Designing a nanobody against ribosomal protein bL33m

The target is large ribosomal subunit protein bL33m from Pterygota.

Target sequence: MFERRGRPGPQYLSLLAVLGMFLTNVLLKKAKSKNIMVLMESMVSGHKYITIRERLADKLEVIRFDPHIQKECVYKERKKIRSI

Starting nanobody, numbered sequentially along the chain: QVQLQESGGGLVQAGGSLRLSCAASGTDDDYYYSGWYRQAPGKQREWVAGIRDDGSIYYADFVKGRFTISRDNAKNTVFLQMNSLKPEDTAVYYCNRGYDYYDYDSDPWGKGTQVTVSS

Predicted starting complex, target first:
């Protein structure tokens, strides 16, 4: 930035923000590749829902309300749907 | 939308038996779960029994030993054999089926069949 250009105007500040957003997007894409979308399944009814976990985390096993049996039961991760 | 029809209800004395049937009208898609539910006047609908596509069977605690869920070989009809009936079993009985429709997560309900157990 040279002294003769004066103050940054809205366009100049917007350009710096765009460059910063671009660099942040590269870093966020790298961090976002660490997550996966997984399919969870009720061990009782087979009811399914989708959630997100870190790719390197352990497979999920949670207690959740099952709408078919109208009570909480164990859900286990069935499969990976996609990387995010 | 699939429509389910329950049948086989009626009036029976305590200690008696009834066999309920649940059938889909027309062509039905594969379902992964079928369940029986009941609703007595002034109460919420409660789960009674269920059967999975793999044949696994589950019952509510209050049912153990008295009711048996089953299914025909074609998976068109699901049954509930109810033995040793008690007055507290008096309710409208409904069946329902779970489908893997991720665009439409609506499970159909039938009109139900009345079961009345007299003392």
């Amino acid at each position: 930035m040279f002294e003769r250009r004066g103050r940054p105007g809205p366009q100049y500040l917007s350009l710096l923000a765009v460059l910063g957003m671009f660099l942040t997007n590269v870093l966020l894409k790298k961090a976002k590749s660490k997550n996966i979308m997984v399919l969870m399944e009720s061990m009782v009814s087979g009811h399914k829902y989708i959630t997100i976990r870190e790719r390197l985390a352990d497979k999920l096993e949670v207690i959740r309300f099952d709408p078919h049996i109208q009570k909480e039961c164990v859900y286990k991760e069935r499969k990976k749907i996609r990387s995010i | 939308q699939v429509q389910l029809q329950e049948s086989g209800g009626g009036l029976v004395q305590a200690g008696g038996s009834l066999r309920l049937s649940c059938a889909a009208s027309g062509t039905d898609d594969d379902y992964y779960y079928s369940g029986w539910y009941r609703q007595a006047p002034g109460k919420q609908r409660e789960w009674v029994a269920g059967i999975r596509d793999d044949g696994s069977i589950y019952y509510a605690d209050f049912v153990k030993g008295r009711f048996t869920i089953s299914r025909d070989n074609a998976k068109n009809t699901v049954f509930l054999q109810m033995n040793s009936l008690k007055p507290e079993d008096t309710a409208v009985y409904y069946c329902n089926r779970g489908y893997d429709y991720y665009d439409y997560d609506s499970d159909p309900w039938g009109k139900g069949t009345q079961v009345t157990v007299s003392s």

Every structure and binding effect described here is computed, not measured.

1. With Y33F, predicted affinity rises. The nanobody's Y33, in CDR1, rests against target S45 and H68, and phenylalanine keeps both contacts. The tyrosine hydroxyl has no hydrogen bond to the target to lose, so the ring seems to be the useful part, though the contacts alone don't explain the gain. F33 is carried forward.

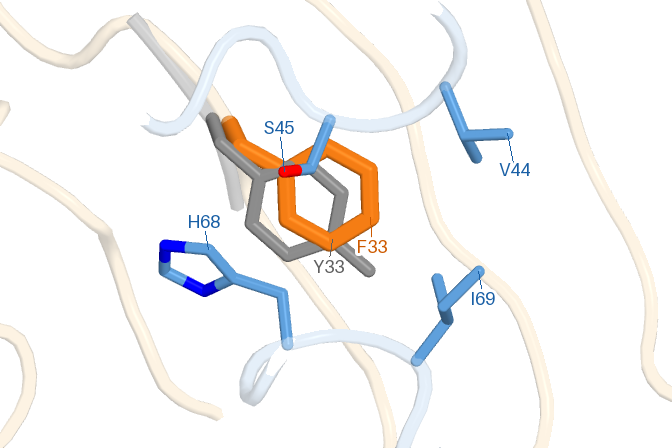
Y33F beside target V44, S45, H68 and I69, with the old side chain in gray, the new one in orange and the target's residues in blue. The close-ups each come from a single predicted structure, whose polar contacts are dashed; the text follows the consensus of the predictions, so the two can differ.

2. F33W + Y104M raises predicted affinity again. Tryptophan still lies against target S45 and H68, and its larger ring also reaches I69. In CDR3, methionine takes over the tyrosine's contacts with target P67 and H68. The added nonpolar contact with I69 is a plausible source of the gain, but the two edits are not tested separately. Both join the best design so far.

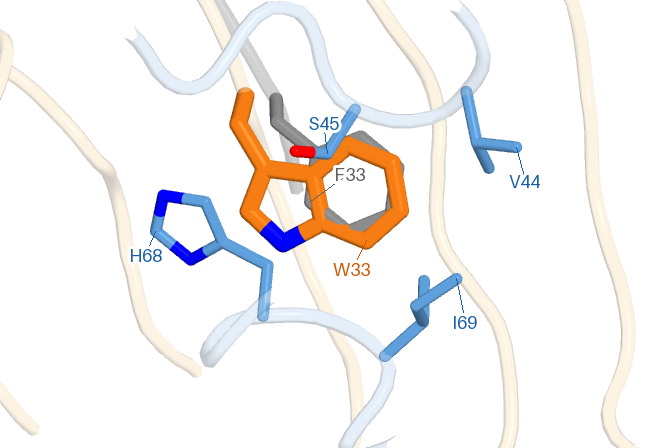
F33W with target V44, S45, H68 and I69.

3. N96D + G98S sends predicted affinity down sharply. Both CDR3 residues start out only grazing target H68. Afterwards D96 has no lasting contact, while S98 sits against H68 and hydrogen bonds to it, so the contacts don't account for the fall. A new hydrogen bond is no guarantee of a better design, and the pair is dropped.

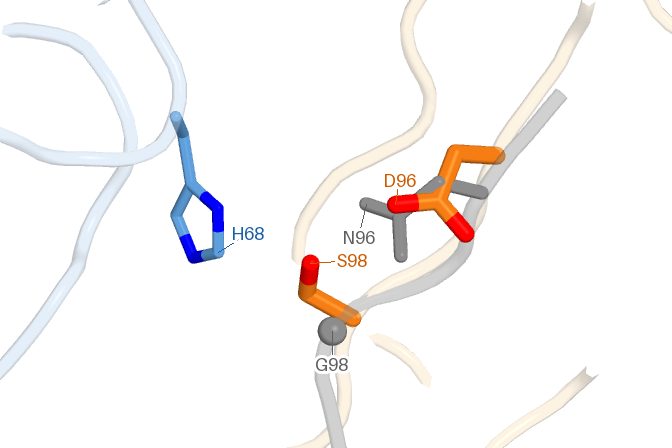
G98S and N96D near target H68.

4. On its own, Y32T causes a large fall in predicted affinity. The nanobody's Y32, in CDR1, lies along target S45, G46, H47 and H68 and hydrogen bonds to H68. With threonine there, no reliable binding arrangement emerges. Threonine also has a hydroxyl, but it is probably too short to cover that surface or reach the histidine. Y32 stays.

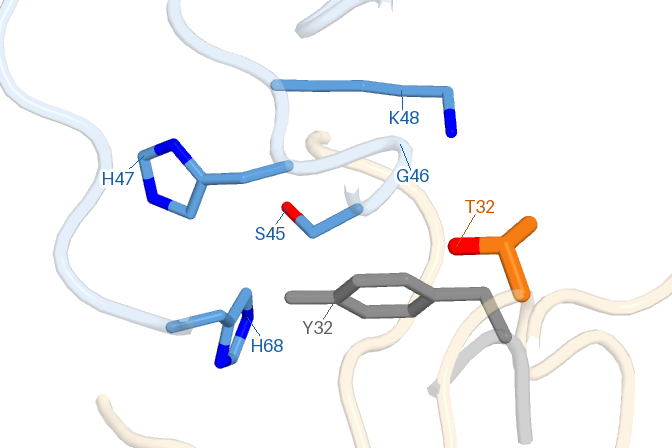
Y32T among target S45, G46, H47, K48 and H68.

5. Predicted affinity falls steeply with Y58N. This CDR2 position touches target V44 both before and after the edit, but the nanobody shifts: its Y32 leaves target S45, G46 and H47 for E41, K48 and R78. A small polar amide is a poor partner for valine, and the broad ring may be needed to hold the nanobody in place. The edit is discarded.

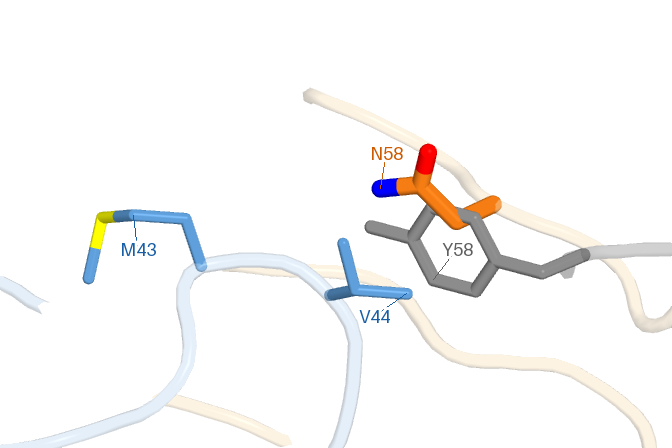
Y58N next to target M43 and V44.

6. For W33Y + I57T + Y101D, predicted affinity falls a long way. The nanobody docks differently, with position 33 moving from target S45, H68 and I69 to I81 and R82. In CDR3, Y101 had rested against target K48 and shared a backbone hydrogen bond with it. D101 instead forms a salt bridge with target K80 and hydrogen bonds involving the backbone at target S33 and S83. Position 57, in CDR2, makes no lasting contact either way. The new polar contacts evidently don't make up for the old site, and this combination is dropped.

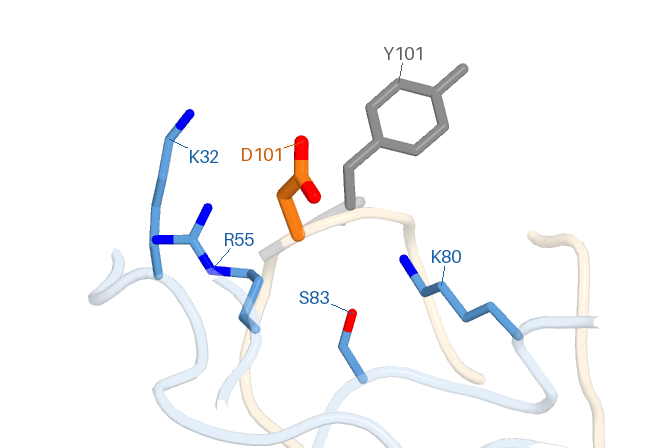
Y101D with target K32, R55, K80 and S83, the old binder overlaid on the new pose.

7. Y32L + N96F + G98A lowers predicted affinity greatly. The candidate has no dependable placement on the target. Leucine lacks the flat ring and hydroxyl that Y32 presents to target S45, G46, H47 and H68, while the other two edits add nonpolar bulk at positions that only brushed H68. Losing Y32 could be enough, as candidate 4 suggests. None is kept.

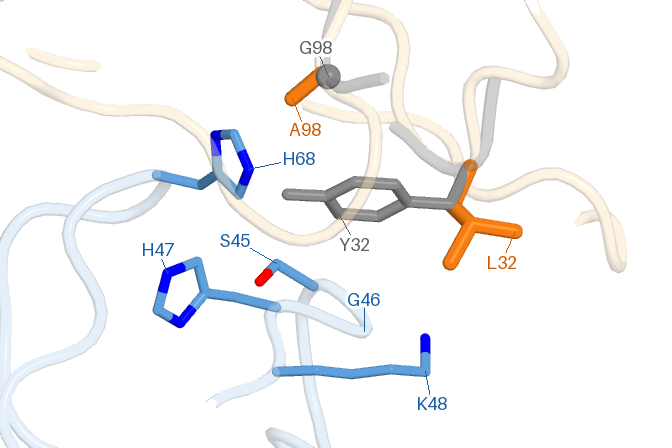
Y32L and G98A overlaid on the earlier design's pose, with target S45, G46, H47, K48 and H68.

8. A large fall in predicted affinity follows Y32W + Y102D. Again the complex cannot be modelled with confidence. Tryptophan is aromatic, but it is wider than Y32 and carries its hydrogen bond donor in a different place. In CDR3, aspartate puts a charge where Y102 lay against the nonpolar target I50. Either could do harm, and both tyrosines remain.

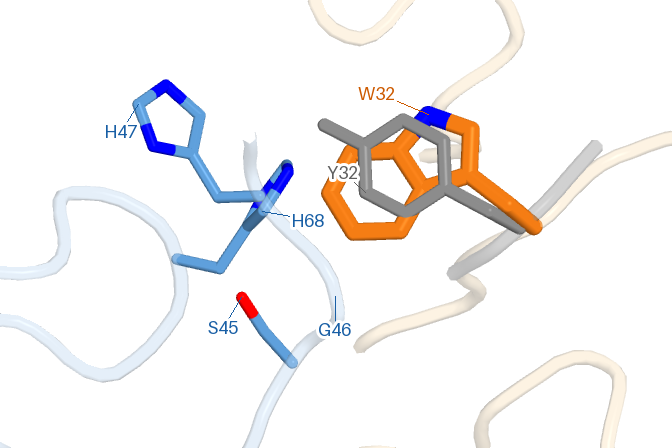
Y32W overlaid on the earlier design's pose, with target S45, G46, H47 and H68.

9. With W33R + G98Y + Y102W, predicted affinity falls far. No convincing pose is found. Arginine replaces the ring against target S45, H68 and I69 with a flexible, charged chain, and the other edits put larger side chains beside target H68 and I50. Lost packing and crowding are both possible causes, and all three edits are set aside.

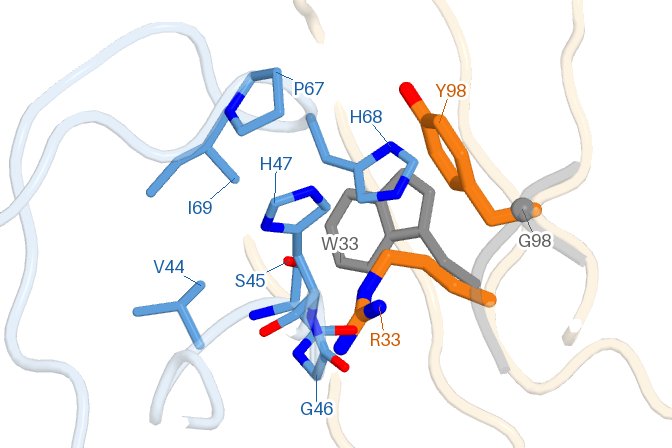
W33R and G98Y overlaid on the earlier design's pose, with target V44 to H47 and P67 to I69.

10. Y32S + R52K brings predicted affinity down heavily. In the best design so far, R52 in CDR2 forms a salt bridge with target E41, hydrogen bonds to the backbone of S42 and leans on V44 and S45. Lysine keeps the charge but offers fewer hydrogen bonding options, and serine gives up the Y32 ring. The candidate finds no clear pose and is dropped, though with Y32 also gone it says little about lysine itself.

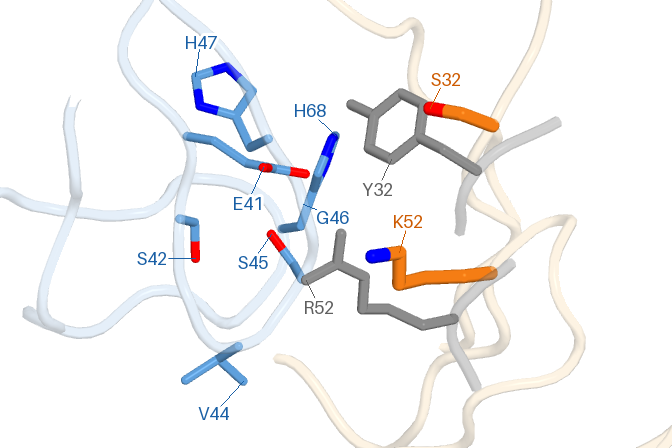
R52K and Y32S with target E41, S42, V44 to H47 and H68.

11. Y101D, this time alone, makes predicted affinity fall sharply. An aspartate near target K48 might look attractive, but the nanobody's D100 already pairs with that lysine, and the candidate has no trustworthy pose. The Y101 ring probably supports the backbone hydrogen bond by lying against K48. This edit could by itself explain the fall in candidate 6, and Y101 is retained.

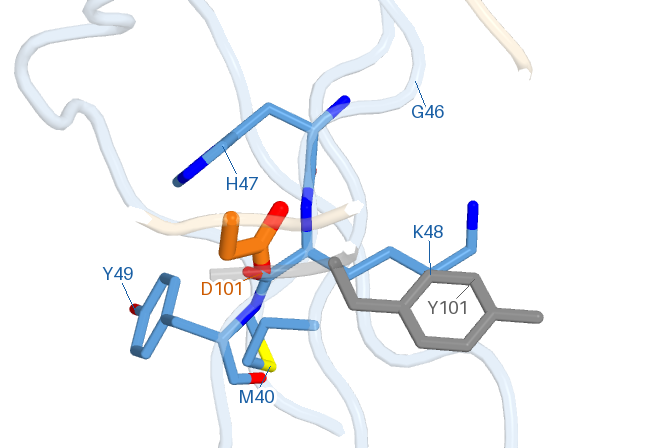
Y101D overlaid on the earlier design's pose, with target M40 and G46 to Y49.

12. Predicted affinity falls with Y32N + N96Q + M104R. The nanobody shifts, and none of the new side chains holds a contact, so Y32's hold on target S45, G46, H47 and H68 goes, as does M104's on P67 and H68. The nanobody's R52 gains hydrogen bonds to the backbone of target S45 and G46. However, W33 loses target I69, and framework residues R45 and W47 lose their backbone hydrogen bonds to target Q70. The trade appears unfavorable, and the edits are not kept.

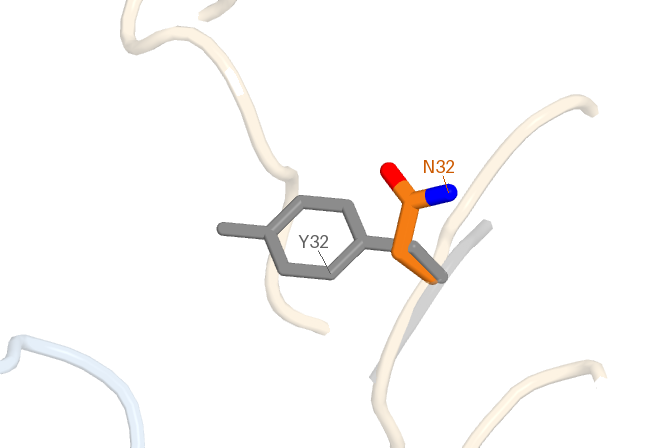
Y32N with the old binder overlaid on the new pose, where no target residue is near enough to draw.

13. W33S + M104E produces a steep fall in predicted affinity. Serine removes the large ring against target S45, H68 and I69, and glutamate brings a charge to the spot where methionine met P67 and H68. No well-defined complex results, plausibly because two packing contacts around H68 are weakened at once. W33 and M104 stay.

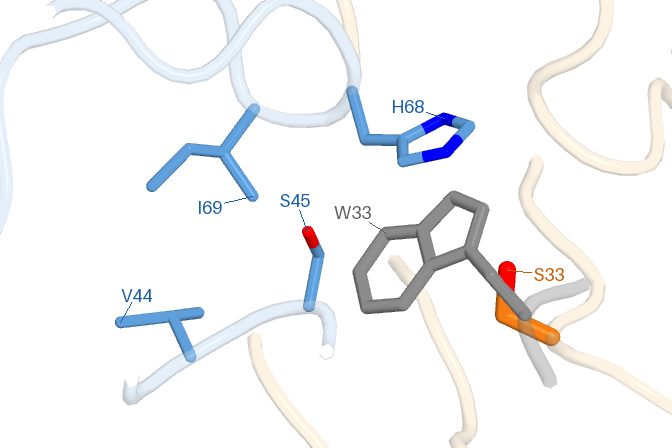
W33S overlaid on the earlier design's pose, with target V44, S45, H68 and I69.

14. Under Y32F + G98T, predicted affinity falls markedly, by a large margin. The candidate cannot be placed reliably. Phenylalanine keeps the ring of Y32 but lacks the hydroxyl for hydrogen bonding to target H68, and threonine adds a branched side chain near that same histidine. This hints that the hydroxyl matters, although G98T may share the blame. Neither edit is adopted.

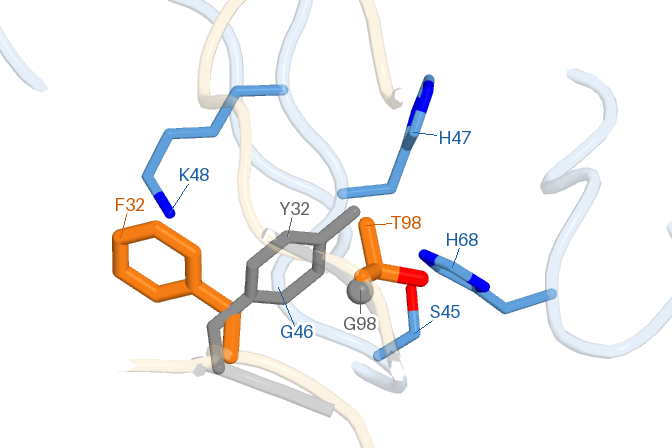
Y32F and G98T overlaid on the earlier design's pose, with target S45 to K48 and H68.

15. With D54G + I57T + G98Q, predicted affinity rises. Glutamine rests against target H68, which glycine had only skimmed. The two CDR2 positions make no lasting target contact before or after, but nearby R52 gains a hydrogen bond to the backbone of target V44, while M104 loses target P67. Fuller packing on H68 may help, as may a more flexible CDR2 or one less negative charge. No single edit can be credited, and all three are carried forward.

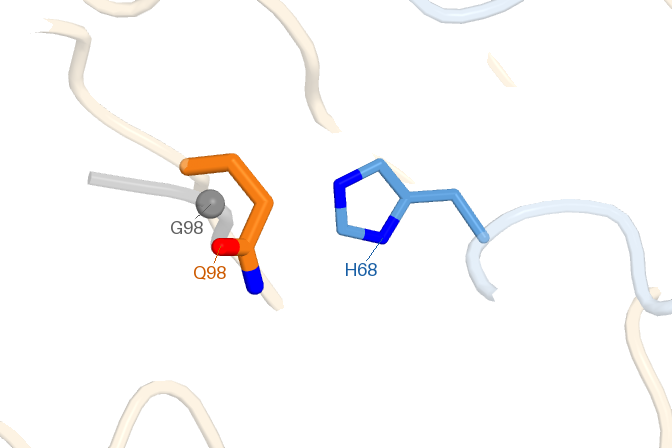
G98Q beside target H68.

16. Y32F + Y58I lowers predicted affinity substantially. F32 makes no lasting contact, giving up Y32's packing on target S45, G46 and H47 and its hydrogen bond to H68. I58 still touches target V44. The nanobody's W33 gains a hydrogen bond to target H68 and W47 gains contacts with H68 and Q70, but R52 loses its bond to the V44 backbone and D100 its salt bridge with target K48. As in candidate 14, the missing hydroxyl is a suspect without being isolated. Both edits are dropped.

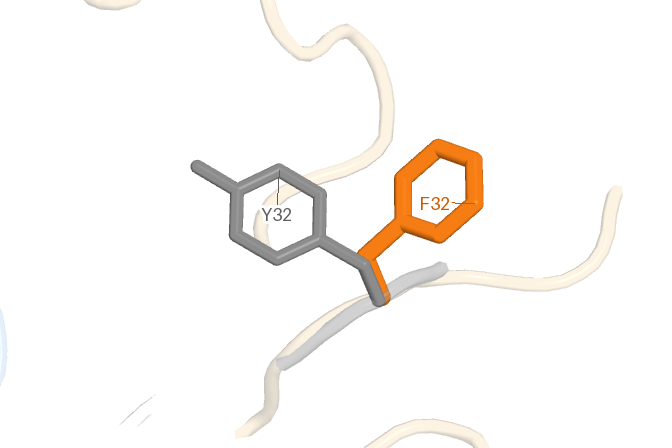
Y32F with the old binder overlaid on the new pose, and no target residue close enough to show.

The best design overall is candidate 15, which differs from the start by Y33W + D54G + I57T + G98Q + Y104M. Its predicted affinity is far higher than the starting nanobody's, and its interface is modelled with moderate confidence.

Final sequence: QVQLQESGGGLVQAGGSLRLSCAASGTDDDYYWSGWYRQAPGKQREWVAGIRDGGSTYYADFVKGRFTISRDNAKNTVFLQMNSLKPEDTAVYYCNRQYDYYDMDSDPWGKGTQVTVSS

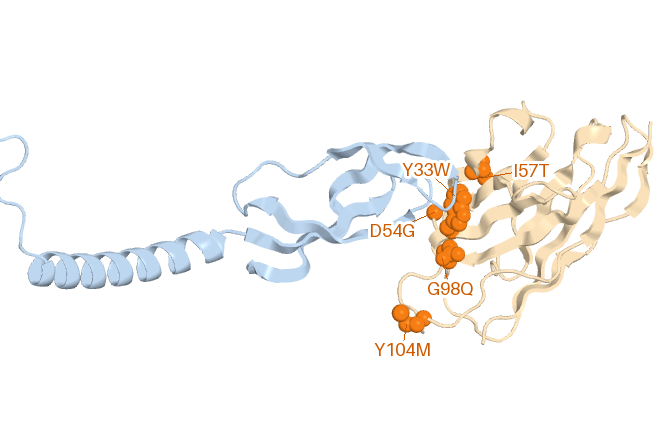
The whole final complex, with the target in pale blue, the nanobody in pale orange and side chains that differ from the start as orange spheres.

The predictions favor a binder that covers two stretches of the target, E41 to K48 and H68 to Q70. At nanobody position 32 they favor tyrosine, with its ring along target S45, G46 and H47 and a hydrogen bond to H68. Every candidate that replaces it fares worse. Position 33 suits an aromatic ring, with tryptophan reaching target I69. Tyrosine is favored at 58, against target V44, and at 101, where it meets target K48. Glutamine at 98 and methionine at 104 fit, though each is tested only alongside other edits.

Around that core, the nanobody's R52 and D100 supply charges complementary to target E41 and K48. In the framework, Y37 hydrogen bonds to the backbone of target H68, R45 and W47 make backbone hydrogen bonds to target Q70, and W47 rests on I69. D100 and these framework residues are never varied, so their importance is inferred from the structure. The predictions argue against swapping the interface's aromatic rings for small or charged side chains, and against trusting a new hydrogen bond or salt bridge when it comes at the cost of the existing pose.